User: An aromatic phenylalanine on a strand stands out in this site on NADH-quinone oxidoreductase subunit C from Bacteroidota. The binder is a nanobody, numbered sequentially along its chain.

Target: MADPTKEESTAAQDTAAAQDPTAQQNAQVLSLLHSLFGEATFSDVHEPYGLLTVTTKREHIHNIVAGLQKDETLKFHFLTTMCGINYPDNLNQELGMIYHLHSLIHNIRLRIKIFFPVADPVVPTLTDLYATANWMEREAYDFYGIIFTGHPNLRRILNVEDMDYFPMRRQYPLEDGTREDKTDLFFGR

Starting nanobody: QVQLVESGGGMVQPGGSLRLSCAASGFTLRNYLMSWVRRAPGKGPEWVSYIIEIYGVIDYADSVKGRFTISRDNAKNTLYLQMNSLKPEDTALYYCARLDFGSGGGGEVIWGQGTQVTVSS

Backbone model:
């Protein structure tokens, strides 16, 4: 009840709308993406379990994330996930990254995917935009060999003291990728 | 039952200090992204700070950098916000929040009830 994102929000309550406020928010986010970066920048747009998911090219990811971070309308303040994925059957697009952005104050989530060849596994760093990216990029590097151009300290985590706690590994990349694949399996594409 | 309870708000003159607390129950604070958010009178919510302890990550909104410090006491399962050099524009209802991270974006955001901070000249 004490949710500060409610705008004195008899509106959220009075919209008998249980008429899918998540879909309305996702439409707003997609409209913002198209307005800022162009509709052609994104592909494979869908909303598994209500989570707006878009695909873009690796050369666009930094510009897109920077634009969303700076946008005053939706205020994406958190990069909550960066994890690698591997689709060995997608020739020349075998590796990818999944990014989750979250606007806490609007309670909006966005998933962005990129794909690239395992033979050339290079993407731009996001460490200049989000402090959380530093550790998550090191984990993706350690697990997948993905190289983040511009990362200030891209080293394997296995030699760092801070990895003495196994629950962090369990909360991280492989399970997120698997969960999205679950949606694909059950609801067809 | 998962719950967050804020305390430590009050009235203070400009330039003063307060420390807010957020007592967490029903979950281990260390395993989540914890954040402070504020809502000033007549304004929308504004993110203030967050911490992800297991990554060693702390960040602040530009408007509070250098004046506010987020911290935690894992033994008490409590989050803190030390607020120094307070300004009238810091007047707001302050909430703590729990977010999931790294889990496919699933989890519900959990909010506390808020604690009022008033910086009056």

How do they meet?

Model: All structures here are computed, as is every verdict on whether a substitution helps, harms or maintains binding; nothing is measured. That phenylalanine, target Phe78, lies against binder Trp47, Tyr50 and Leu99, while target Leu104 meets binder Val37, Leu99, Val109 and Trp111. CDR2 reaches the helix bearing target Thr132 and Trp135, and the CDR3 backbone hydrogen-bonds to target Thr80 and Arg109.

User: The first trial combines V57F in CDR2 with L99Y and F101H in CDR3. What happens?

Model: It ranks far lower, so the start remains the parent. There, binder Val57 rests on target Ala131 and Thr132, binder Leu99 on target Phe78, His102 and Leu104, and binder Phe101 grazes target Thr80 and Thr81. The variant has no reliable pose. Rings may crowd the two aliphatic sites, but no single substitution can be blamed.

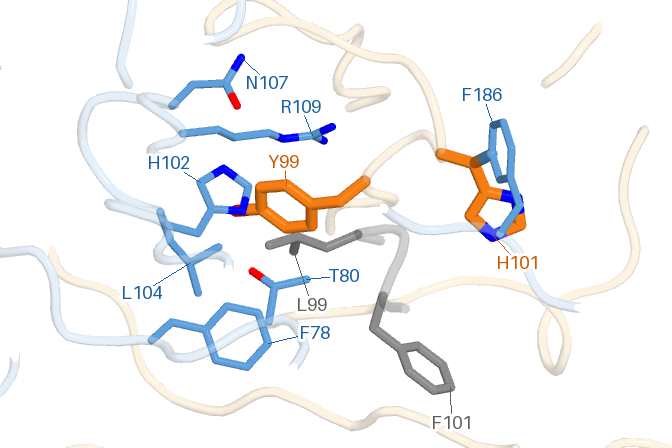
L99Y and F101H near target Phe78, Thr80, His102 and Leu104, with old side chains gray, new ones orange and target residues blue. Throughout, dashed lines are the polar contacts of just the one model drawn; the discussion ignores those that don't recur across predictions.

User: What about Y50M with V109Y?

Model: The calculation strongly disfavors the pair, and the parent stays. Tyr50 in CDR2 covers target Phe78 and Thr132, and Val109 in CDR3 sits against target Leu104. With no dependable placement of the variant, a lost ring at one site and excess bulk at the other are both possible causes.

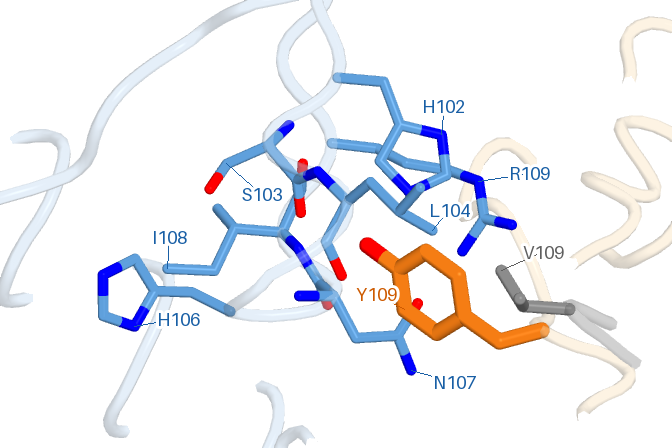
V109Y, laid onto the parent's pose, near target His102, Leu104 and Asn107.

User: And Y55I in CDR2 with G105Y in CDR3?

Model: This design ranks higher and becomes the parent. Binder Gly105 only brushes target Arg109, whereas the new tyrosine lies against target Thr80, His100 and Arg109. Binder Ile55 keeps the contact with target Trp135 but gives up Met136. The pose shifts, and binder Phe101 settles on target Thr132 and Met136. A broad ring covering the target's strands is a plausible source of the gain, though the substitutions are not separated.

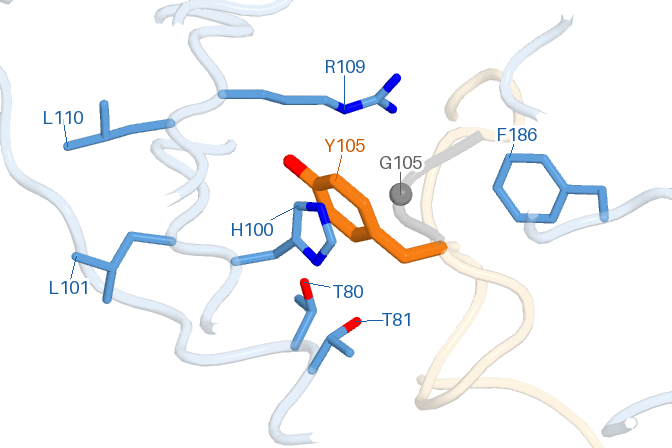
G105Y near target Thr80, His100 and Arg109, with the old binder laid onto the new pose.

User: How do N31M, D100V and Y105Q fare together?

Model: They are predicted to impair binding and are dropped. Binder position 31, in CDR1, has no lasting target contact either way, and position 100 only skims target Thr80. Binder Gln105 trades the tyrosine's packing for glancing contact with target Arg109 and Arg111. Backbone hydrogen bonds from binder Gly102 to target Thr81 and binder Gly106 to target Arg109 disappear, although binder Ser103 gains one to target Thr81. Losing the ring seems the likeliest cause.

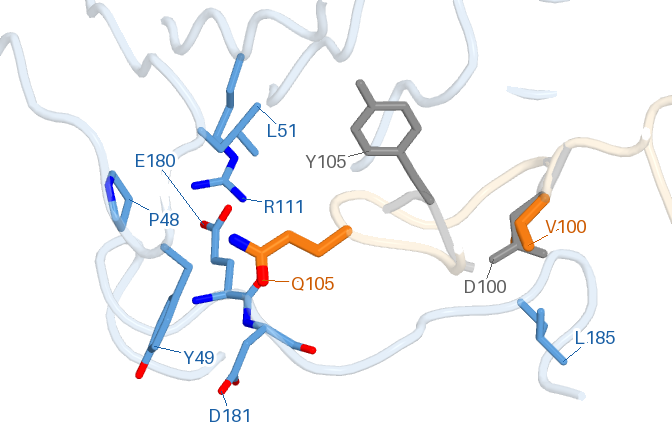
Y105Q and D100V with target Tyr49, Leu51 and Arg111, the old binder laid onto the new pose.

User: What does L99P do alone?

Model: Its predicted effect is strongly negative, so leucine stays. Binder Leu99 bridges target Phe78, His102 and Leu104, and the proline variant cannot be placed with confidence. Proline has less reach and restricts the backbone, so it may spoil both the packing and the shape of CDR3.

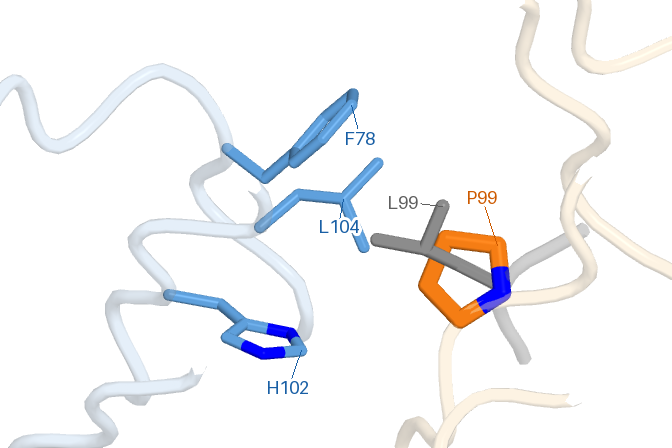
L99P beside target Phe78, His102 and Leu104.

User: And prolines further along CDR3, Y105P and G106P?

Model: The variant ranks about level with the parent, which is retained. Binder Pro105 loses the tyrosine's contacts. Binder Pro106, however, rests on target His100 and Arg109, replacing the glycine's backbone hydrogen bond to that arginine. Packing from the neighboring position may offset the missing ring.

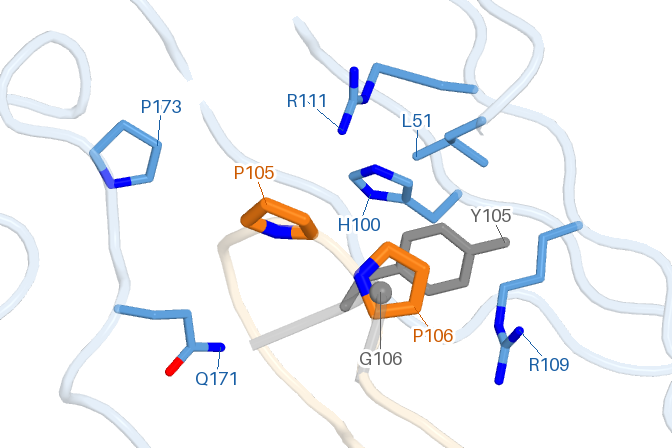
Y105P and G106P near target Leu51, His100 and Arg109, with the old binder laid onto the new pose.

User: What comes of L33V in CDR1?

Model: It is predicted to bind much more weakly and is not kept. In the parent, binder Leu33 touches target Phe78. The variant yields no trustworthy pose, but valine is shorter and branches nearer the backbone, so it probably falls short of that ring.

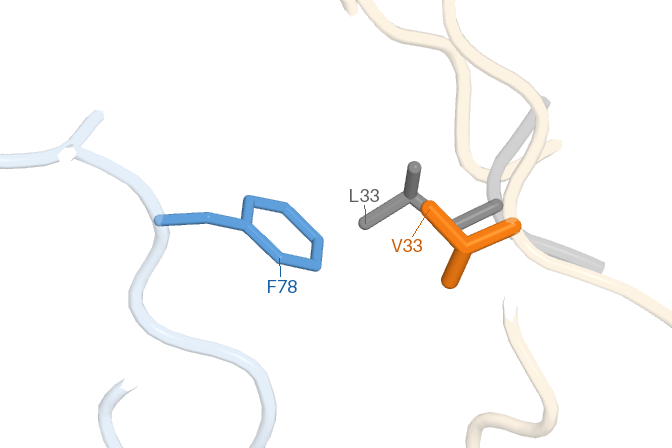
L33V beside target Phe78.

User: How about F101V?

Model: This ranks far lower, and phenylalanine remains. Binder Phe101 lies on target Thr132 and Met136 in this parent, while the variant's placement is uncertain. Valine may be too small to cover that helical surface, or to support the loop's shape.

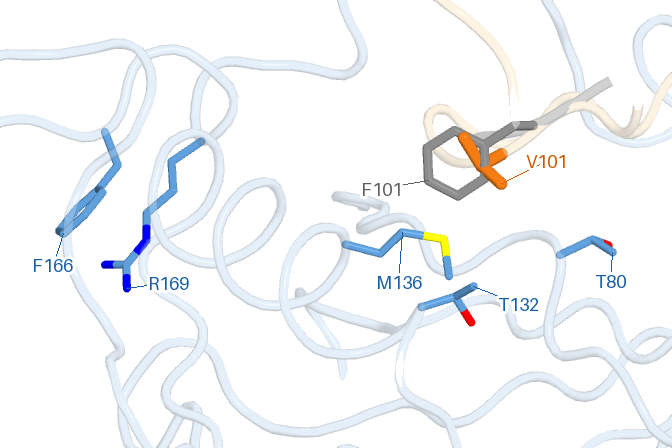
F101V near target Thr80, Thr132 and Met136.

User: And Y50Q, back in CDR2?

Model: The substitution is heavily disfavored by the calculation, leaving the parent unchanged. Binder Tyr50 contacts target Phe78 and Thr132, and glutamine gives no settled pose. A flexible side chain seems a poor replacement for ring-to-ring packing, which also fits the earlier trial containing methionine here.

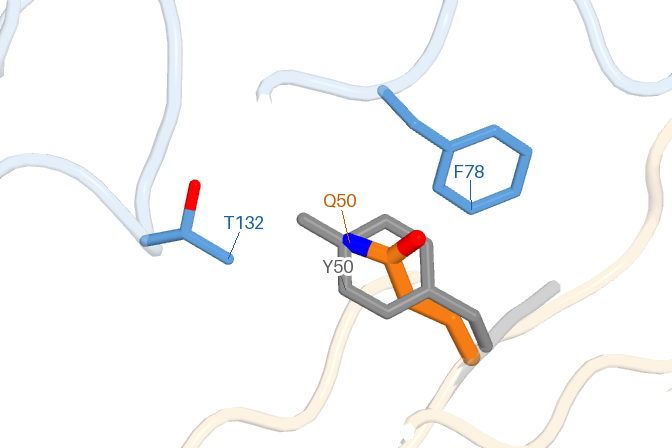
Y50Q beside target Phe78 and Thr132.

User: What is the effect of I54L, A97Y and Y105S?

Model: The predicted effect is very negative, and none carries forward. Ile54 in CDR2 has no stable target contact, binder Ala97 just reaches target Leu104, and binder Tyr105 covers target Thr80, His100 and Arg109. Without a reliable pose, crowding at binder position 97 and lost packing at 105 remain conjectures.

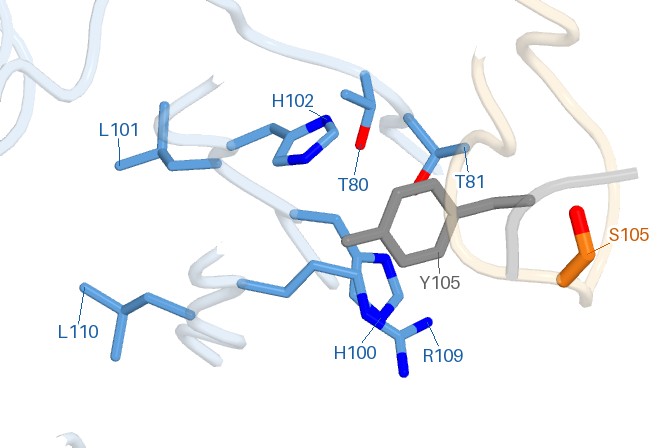
Y105S near target Thr80, His100 and Arg109.

User: What about I55Y, G104K and G106M?

Model: The combination is predicted to bind more tightly and becomes the parent. Where glycine has no steady contact, binder Lys104 lies along target Cys83, Ile85 and Ile98, presumably using its hydrocarbon stretch, and its backbone hydrogen-bonds to target Arg111. Binder Met106 exchanges a backbone hydrogen bond for packing against target Leu51, His100 and Arg109. The restored binder Tyr55 adds target Met136 and Phe166 to Trp135.

The pose also moves. Binder Ser103 gains backbone hydrogen bonds to target Thr81 and His100, binder Gly102 loses its bond to that threonine, and binder Phe101 leaves target Thr132 and Met136. The credit belongs to the set.

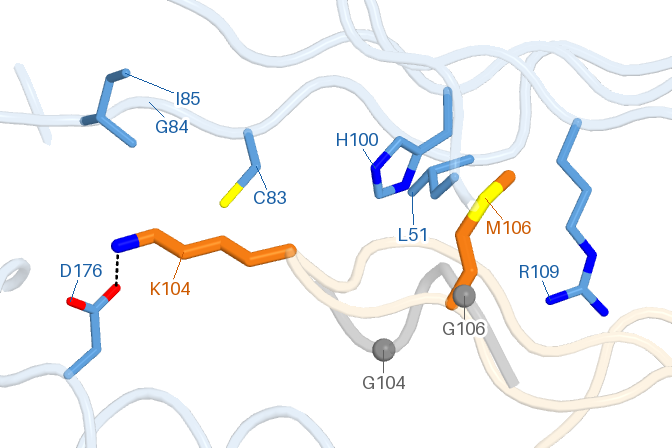
G104K and G106M near target Leu51, Cys83, Ile85 and His100, with the old binder laid onto the new pose.

User: How does G107Y with E108Q compare?

Model: It ranks far lower than the parent and is discarded. The backbone of binder Gly107 hydrogen-bonds to target Arg109, which binder Glu108 lightly touches. No credible pose emerges for the variant. Tyrosine may disturb a turn that needs glycine, and glutamine removes a negative charge near the arginine.

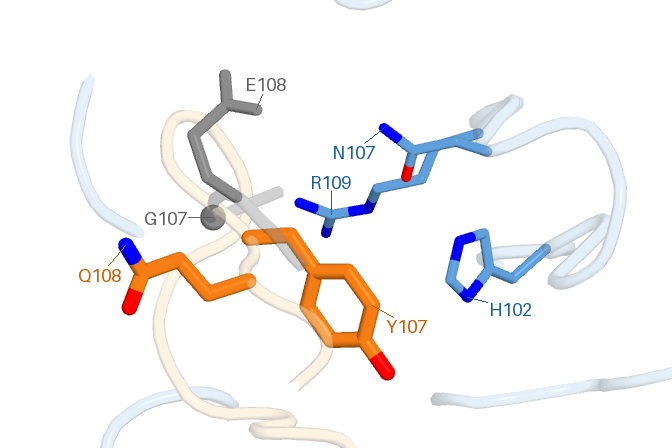
G107Y and E108Q near target His102, Asn107 and Arg109.

User: And M106L with V109D?

Model: These are predicted to impair binding severely, so the parent stands. Binder Met106 meets target Leu51, His100 and Arg109, and binder Val109 meets target Leu104. The new contacts cannot be read reliably, but a charged aspartate against that hydrophobic leucine looks more suspect than the mild change at binder position 106.

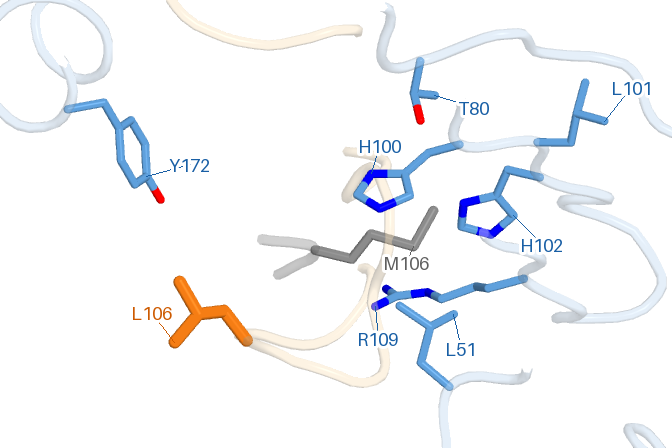
M106L, laid onto the parent's pose, near target Leu51, His100 and Arg109.

User: What happens with I52Y, K104R and E108D?

Model: The calculation strongly disfavors them, and all are dropped. Ile52 in CDR2 grazes target Thr132, binder Glu108 grazes target Arg109, and binder Lys104 fits against target Cys83, Ile85 and Ile98. Tyrosine or arginine's broad tip could be too bulky, but with the variant's pose unresolved, the contacts do not identify a cause.

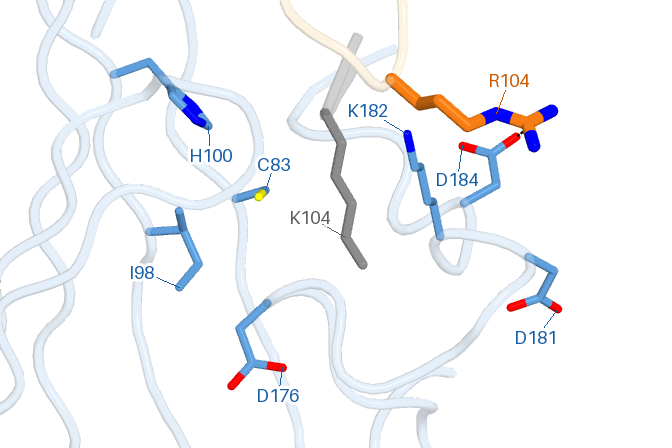
K104R near target Cys83, Ile98, His100 and Asp176.

User: What does M106S do by itself?

Model: It is predicted to improve binding and is carried forward. Binder Ser106 gives up methionine's packing against target Leu51, His100 and Arg109 and recovers the backbone hydrogen bond to that arginine. As the pose shifts, binder Tyr105 returns to target Thr80 and His100, and binder Gly102 bonds to target Thr81 again. Binder Ser103 loses its bonds to target Thr81 and His100, and binder Lys104 leaves target Cys83. Methionine and the neighboring tyrosine may compete for one surface, with serine making room for the ring.

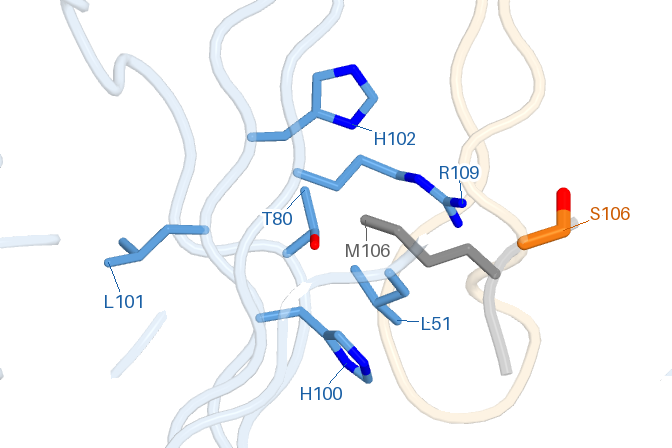
M106S near target Leu51, Thr80, His100 and Arg109.

User: Which design is best overall?

Model: The M106S variant, which ranks far higher than the start. Its net substitutions are G104K, G105Y and G106S, all in CDR3. In its confidently predicted interface, binder Tyr105 also touches and hydrogen-bonds to target His102.

Final nanobody: QVQLVESGGGMVQPGGSLRLSCAASGFTLRNYLMSWVRRAPGKGPEWVSYIIEIYGVIDYADSVKGRFTISRDNAKNTLYLQMNSLKPEDTALYYCARLDFGSKYSGEVIWGQGTQVTVSS

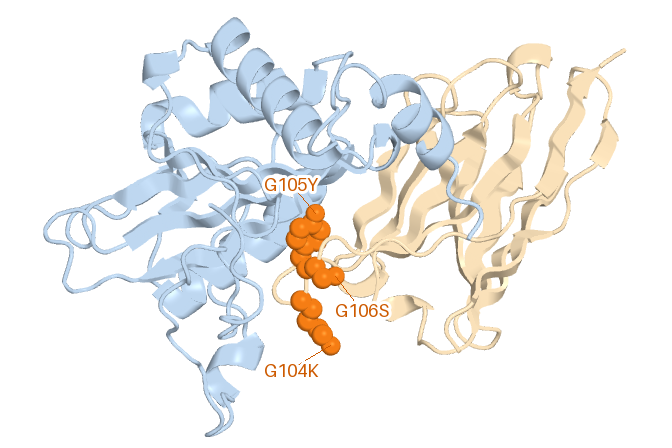
The whole final complex, with the target pale blue, the binder pale orange and side chains that differ from the start as orange spheres.

User: So what does this target want from a binder?

Model: The predictions favor a closely fitted hydrophobic cover for target Phe78 and Leu104. Single substitutions support leucine at binder positions 33 and 99, tyrosine at 50 and, at least in one parent, phenylalanine at 101. Binder Val37, Trp47, Val109 and Trp111 complete the cover. Binder Tyr55 and Val57 meet the target helix, and binder Arg39 forms a salt bridge with target Glu7, though the framework positions are untested.

Along the target's Thr80, His100 and Arg109, the calculation favors CDR3 backbone hydrogen bonds plus side-chain packing, best supplied here by binder Tyr105 between Lys104 and a small Ser106. It argues against shortening the side chains around target Phe78 or putting proline at binder position 99. Less certainly, since these come in combinations, it disfavors aromatic bulk at binder positions 52, 57, 97, 99, 107 and 109, and a charge facing target Leu104.